Biochemist: What is the target, and where does the binder sit?

Structural biologist: It is a bacterial DUF3224 domain-containing protein. The binder, a nanobody, lies across several strands and their neighbouring loops. All structures and binding effects here are computed estimates, untested by experiment.

Biochemist: The target sequence is: MIATGTFEVDLTPQEDEAAPAGRMVINKTYQGGLAGKGLGQMISKRTDNGVAVYFAIEEFEGTLKGRAGTFSLLHNGNMSAETQSLNISVLEGSASGDLAGLKGAMRIIQQDGKHSYELDFEL

The starting nanobody, numbered sequentially rather than by an antibody scheme, is: QVQLVETGGGLVQPGGSLRLSCTASGFSLRLFYMNWVRQAPGKGLEWLSGIFPFEDVLYYADSVKGRFTISRDNAKNTLYLQMNSLQPDDTAVYFCAKGSDGGVYNIKDVSGLAYWGQGTQVTVSS

Co-folded model of the target and the binder:
């Protein structure tokens, strides 16, 4: 099954001199097939040889095609000068409410400063 | 060997438009938080806009939102600022700046911008 829509996203840096890498809080508002909010934590690292990675755990609360519940998304983004990959998946066992048993993967599309998503999911 | 070179400044009449370019060398700009900042005569630095990597999250200062658009061309390693509806108060030296390598970012702020270009002058007058 496919859910599509848009989201707004804002990133808030966390200042901590003891932290070995930069950290941000992710705030998302989803519209469309997902309707609700995402709250996440992100860490990222860049290397001198031109590689970047980020990891995040995002907690969703709201509805998926009208079914109410919560679930977690795992993000693993990798980038170099030549290549890019971004894997976003539902953490198995994280879903609650009418979404219990949810599995899936999300793809993000960026166009003209707008963020769209496609969630390919099973219940 | 990080270098940022701004071009595209000049004299423009009120209501006009300019597109600024910032060509990066020594690094791939797609991997970093990239920003535009300006300094008007006798004023401090004003952060204008930034683009965050991966998800291309765009940020704008309230003073330029709706008039200015940040973008980049990864194949040319170039950052752009499209400036529309320019007014005399937009007269400044415009800089592009790269966020730090460490992943700790000050978003919407000049703090933590580690590398700067030399700037390009934009003058808005009749």
């Amino acid at each position: 099954m496919i859910a599509t829509g848009t989201f707004e996203v804002d990133l808030t840096p966390q200042e901590d001199e003891a932290a070995p890498a930069g950290r941000m809080v992710i705030n998302k508002t989803y519209q469309g097939g997902l309707a609700g909010k995402g709250l996440g934590q992100m860490i990222s690292k860049r290397t001198d040889n031109g590689v970047a990675v980020y990891f995040a755990i995002e907690e969703f609360e709201g509805t998926l095609k009208g079914r109410a519940g919560t679930f977690s998304l795992l993000h693993n983004g990798n980038m170099s000068a030549e290549t890019q990959s971004l894997n976003i998946s539902v953490l198995e066992g994280s879903a609650s409410g009418d979404l219990a048993g949810l599995k899936g993967a999300m793809r993000i599309i960026q166009q003209d400063g707008k963020h769209s998503y496609e969630l390919d999911f099973e219940l | 060997q990080v270098q940022l070179v701004e071009t595209g400044g000049g004299l423009v009449q009120p209501g006009g438009s300019l597109r600024l370019s910032c060509t990066a060398s020594g690094f791939s700009l797609r991997l970093f938080y990239m920003n535009w900042v300006r300094q008007a005569p006798g004023k401090g630095l004003e952060w204008l806009s930034g683009i965050f990597p991966f998800e291309d999250v765009l940020y704008y200062a309230d003073s330029v939102k709706g008039r200015f658009t940040i973008s980049r061309d990864n194949a040319k390693n170039t950052l752009y600022l499209q400036m529309n509806s320019l007014q005399p108060d937009d007269t400044a030296v415009y800089f592009c700046a790269k966020g730090s390598d460490g992943g700790v970012y000050n978003i919407k702020d000049v703090s933590g911008l580690a590398y700067w270009g030399q700037g390009t002058q934009v003058t808005v007058s009749s």

Would E55S/D56H count as affinity-maturing?

Structural biologist: No, it erodes predicted affinity. In CDR2, Glu55 forms a salt bridge with target Lys28 and hydrogen-bonds to target Tyr54, while Asp56 rests against target Gln110. Serine probably cannot replace those bonds, but the variant has no reliable pose, so the cause is uncertain.

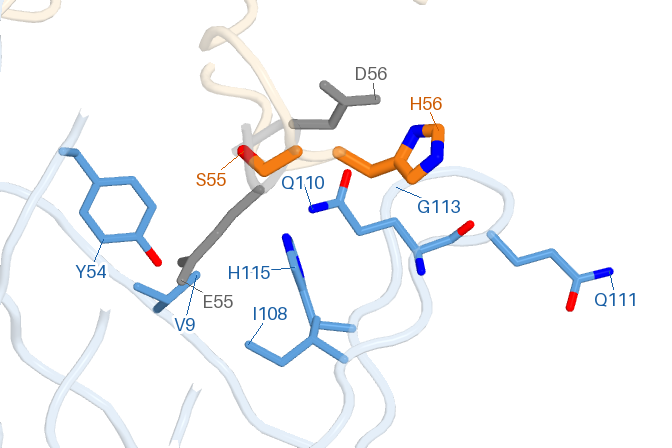
E55S/D56H laid onto the earlier pose, with old side chains gray, new ones orange and target residues, including Tyr54 and Gln110, blue. The close-ups each come from a single predicted structure, whose polar contacts are dashed; some don't hold up in repeat predictions, and the text doesn't count them.

Biochemist: Does Y59F/K108N reduce affinity?

Structural biologist: Yes, predicted affinity decreases. Binder Tyr59 hydrogen-bonds to the target's Leu11 backbone, and Lys108 pairs with target Asp10. The changes remove a hydroxyl and a charge, plausibly breaking both links, though the variant cannot be placed confidently.

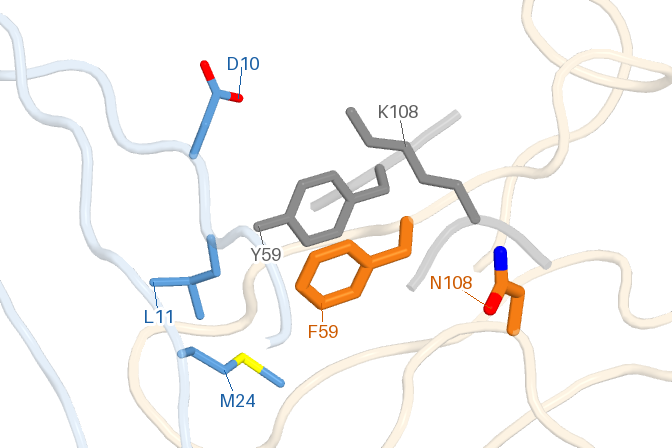
Y59F/K108N beside target Asp10, Leu11 and Met24.

Biochemist: Summarise the binding consequence of L31G/V104W.

Structural biologist: Reduced binding is expected. Leu31 in CDR1 contacts target Gly50, Met79 and Ser80, and Val104 in CDR3 meets target Gly22. Glycine gives up a side chain and tryptophan adds bulk, but no dependable pose shows which matters.

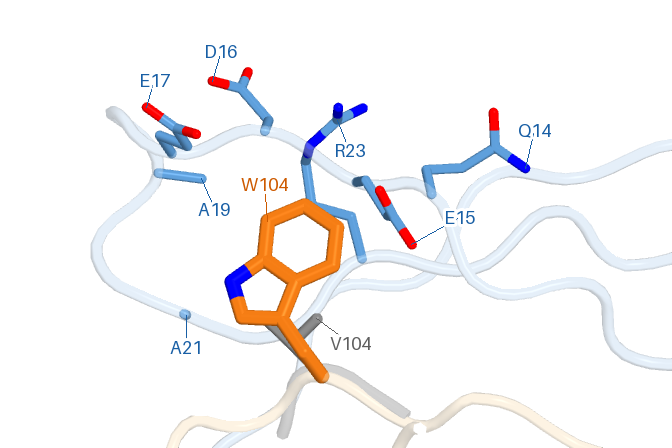
V104W near target Gln14, Glu15 and Arg23.

Biochemist: Is binding worse or better with L31R/L58W?

Structural biologist: Worse, the prediction says. Arginine brings charge where binder Leu31 meets target Met79, and tryptophan enlarges a residue lying against target Gly113. Either might fit poorly; the pose is again uncertain.

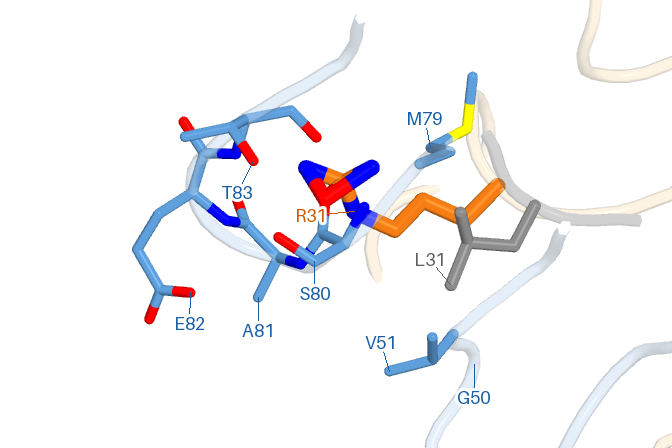
L31R near target Gly50, Met79 and Ser80.

Biochemist: Would F52Y/E55D mature affinity?

Structural biologist: No, computed affinity erodes, so the starting design remains the baseline. Binder Phe52 sits on target Leu11, Met24 and Met42. Tyrosine adds a hydroxyl there, while the shorter aspartate may miss Glu55's partners. Without a trustworthy pose, that is conjecture.

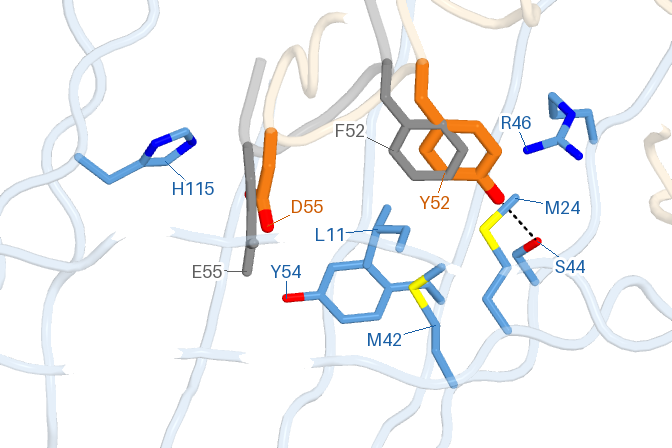
F52Y/E55D with target Leu11, Met24, Met42 and Tyr54.

Biochemist: Does E55L/V104Y lower affinity?

Structural biologist: No, predicted affinity rises greatly, making this the baseline. Binder Leu55 keeps the backbone hydrogen bond to target His115 but loses glutamate's bonds to Lys28 and Tyr54. Binder Tyr104 lies against target Gln14 and Glu15, where valine met Gly22. The ring may cover that loop better, and leucine may avoid the cost of burying a charge, but neither change is tested alone.

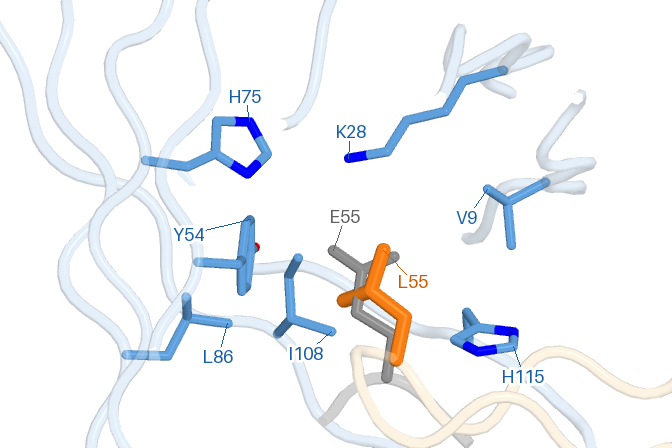
E55L among target Lys28, Tyr54, Ile108 and His115.

Biochemist: What does F54I/A114D do to binding?

Structural biologist: Predicted binding is essentially unaltered, so the baseline stays. Binder Ile54 keeps phenylalanine's contacts with target Met42 and Tyr54 but drops Ser44, Ala52, Val53 and Met79, suggesting that the wider footprint is dispensable. Neither residue at binder position 114 steadily touches the target.

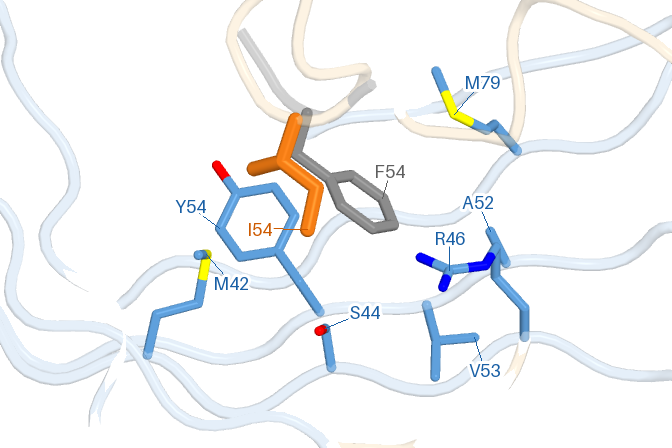
F54I beside target Met42, Tyr54 and Met79.

Biochemist: Does binding get worse or better with F52Y/F54I?

Structural biologist: Better, by prediction, and both changes carry forward. Binder Tyr52 keeps target Leu11 and Met24 but leaves Met42, which binder Ile54 contacts along with target Tyr54. Binder Tyr59 gains a hydrogen bond to target Asp10. The previous variant hints that Tyr52 helps here, although A114D clouds that comparison, and F52Y lost ground when paired with E55D.

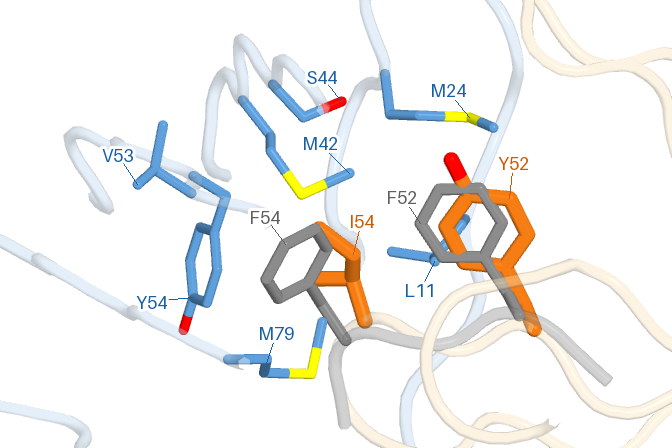
F52Y/F54I with target Leu11, Met24, Met42 and Tyr54.

Biochemist: Is F32Y/I107L affinity-maturing?

Structural biologist: Yes, modelled affinity improves, giving a new baseline. Binder Tyr32 leans on target Arg46 as phenylalanine did. Binder Ile107 by now contacts only target Pro13, whereas leucine also reaches Leu11 and Met24. Its different branching may suit that hydrophobic patch, though Tyr32 could contribute too.

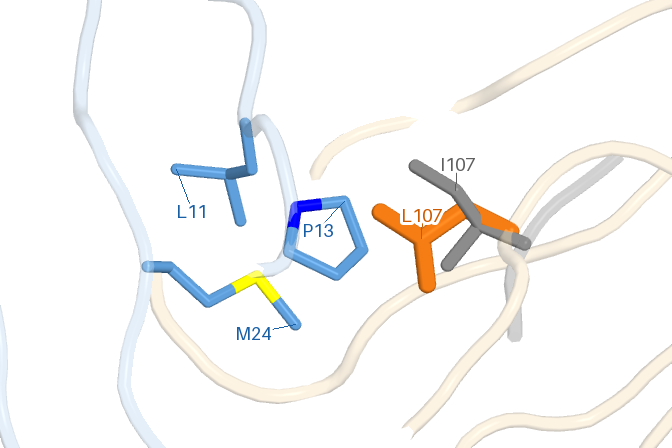
I107L beside target Leu11, Pro13 and Met24.

Biochemist: Does R30V/K108H reduce affinity?

Structural biologist: No, predicted affinity seems steady, and the baseline stays. Binder Arg30 hydrogen-bonds to target Gln84 and the Ser80 backbone, which valine only grazes. Binder Lys108 now just brushes target Asp10, and histidine makes no lasting contact. A backbone hydrogen bond gained between binder Leu31 and target Arg46 may offset the losses.

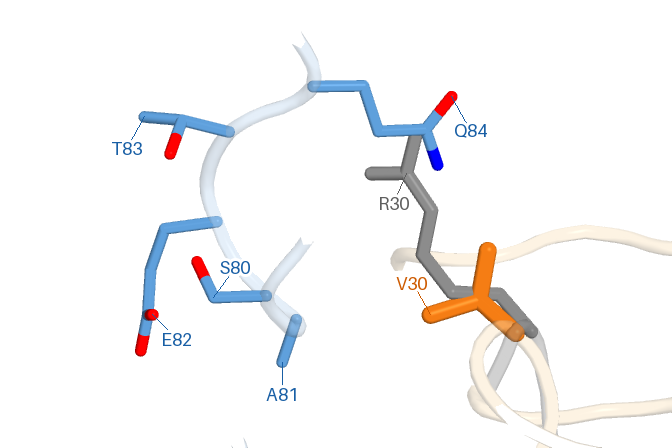
R30V near target Ser80, Ala81 and Gln84.

Biochemist: Summarise the effect of Y52L/I54V.

Structural biologist: Sharply reduced binding is predicted. Binder Leu52 still meets target Leu11 and Met24, and Val54 keeps target Met42 and Tyr54 while adding Leu11. Elsewhere, binder Tyr104 loses target Gln14, and Leu107 loses target Met24. Smaller side chains may fill the interface less snugly, but the contacts hardly explain so large a drop.

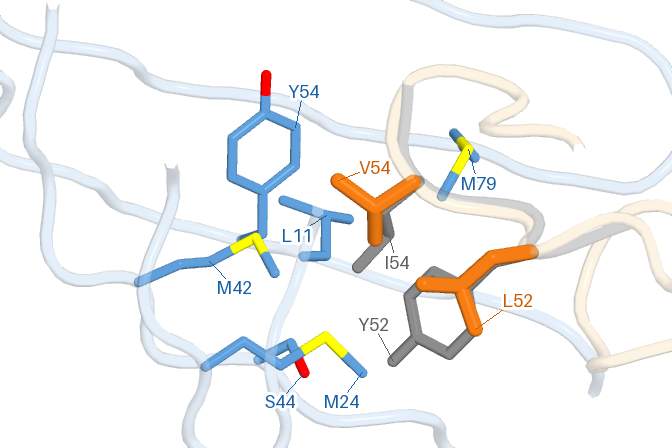
Y52L/I54V with target Leu11, Met24, Met42 and Tyr54.

Biochemist: Worse or better with D56N/V57N?

Structural biologist: Far worse, as modelled. Binder Asn56 gains a hydrogen bond to target Gln110, and Asn57 one to the target's Val9 backbone. However, Val57's hydrophobic contact with target Val9 disappears, as does binder Tyr59's bond to target Asp10. The new bonds may not repay the cost of stripping water from an amide beside target Val9 and Leu11.

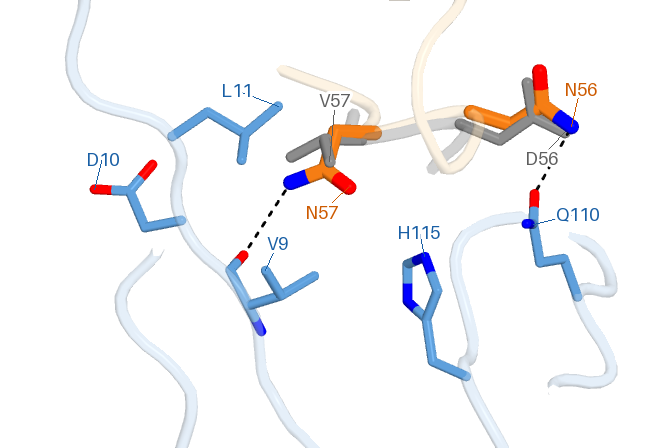
D56N/V57N beside target Val9, Leu11 and Gln110.

Biochemist: Would Y59L/Y105L mature affinity?

Structural biologist: No, it erodes computed affinity. Binder Leu59 loses tyrosine's hydrogen bonds to target Asp10 and the Leu11 backbone. Binder Tyr105 only skims target Pro13 and Met24, and leucine skims Pro13, so position 59 seems the likelier cause.

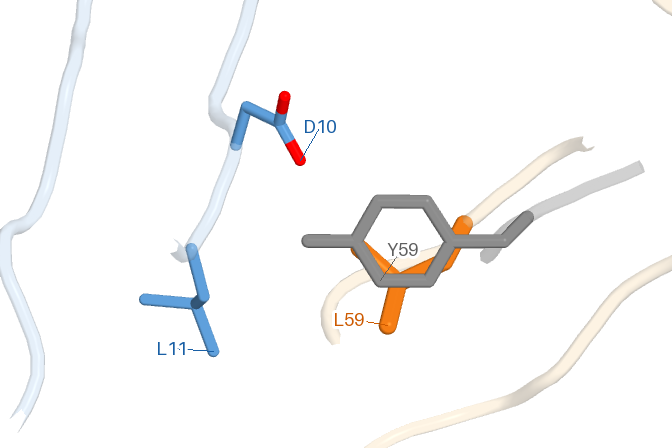
Y59L beside target Asp10 and Leu11.

Biochemist: Does Y105K/N106Y weaken binding?

Structural biologist: No, predicted binding holds about level, and the baseline is unchanged. Binder Lys105 brushes target Pro13, and position 106 has no stable contact before or after. Both look peripheral, although binder Asp101 and Tyr104 gain hydrogen bonds to target Arg46, and Tyr104 loses target Gln14.

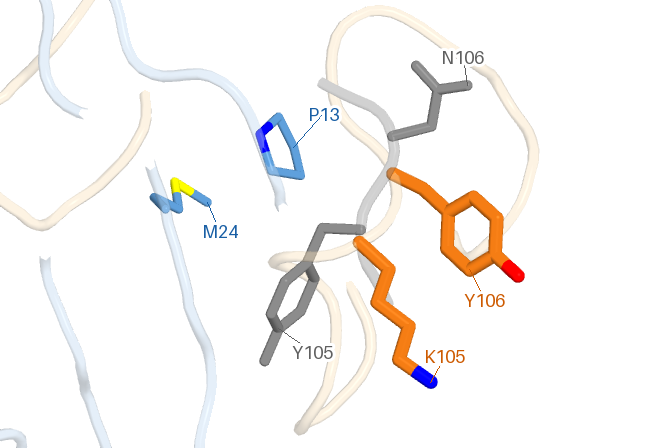
Y105K/N106Y near target Pro13 and Met24.

Biochemist: What is the consequence of Y52M/Y105F?

Structural biologist: Reduced binding is expected. Binder Met52 keeps target Met24 but loses Leu11, and binder Leu107 loses both. Phe105 remains marginal beside target Pro13. Together with the Y52L variant, this suggests that a ring at binder position 52 supports the surrounding packing.

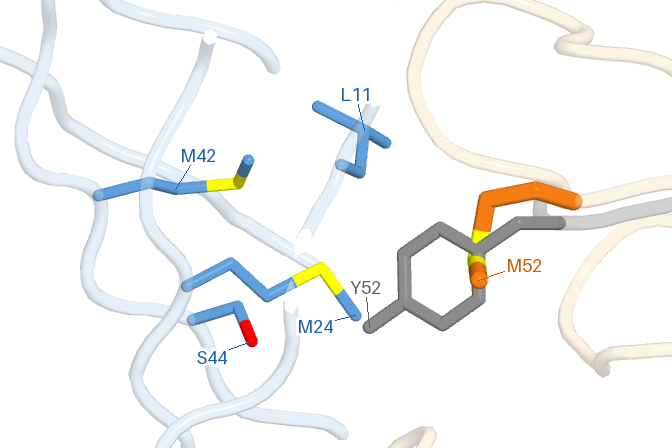
Y52M with target Leu11, Met24 and Met42.

Biochemist: Which design is best overall?

Structural biologist: The one carrying F32Y/F52Y/F54I/E55L/V104Y/I107L. It is predicted to bind far better than the start, with moderate confidence in its interface. Its sequence is: QVQLVETGGGLVQPGGSLRLSCTASGFSLRLYYMNWVRQAPGKGLEWLSGIYPILDVLYYADSVKGRFTISRDNAKNTLYLQMNSLQPDDTAVYFCAKGSDGGYYNLKDVSGLAYWGQGTQVTVSS

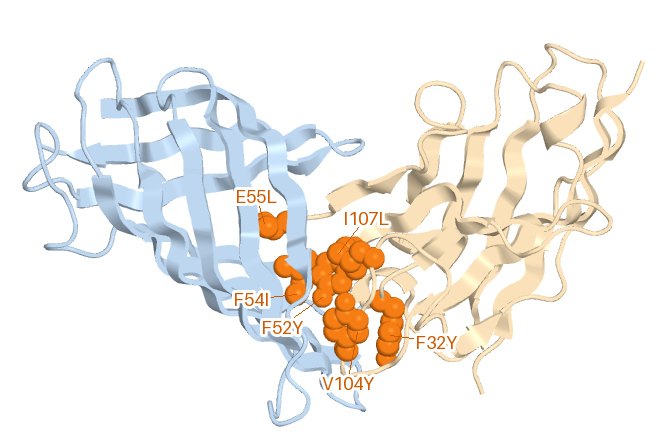
The final complex, with the target pale blue, the binder pale orange and side chains that differ from the start as orange spheres.

Biochemist: What does this target want from a binder?

Structural biologist: The predictions favor hydrophobic cover over its strands, mainly from CDR2. That means an aromatic residue at binder position 52 and leucine at 107 over target Leu11 and Met24, isoleucine or phenylalanine at 54 against target Met42 and Tyr54, and valine at 57 against target Val9. They also favor binder Tyr59 for its hydrogen bonds, and Leu55 together with Tyr104, which meets the target's Gln14 and Glu15.

Binder positions 30, 105, 106, 108 and 114 appear more tolerant. The changes all come in pairs, so individual roles are inferred, but the predictions argue against shrinking 52 and 54 together, putting asparagines at 56 and 57, removing Tyr59's hydroxyl, or replacing Leu31 with glycine or arginine.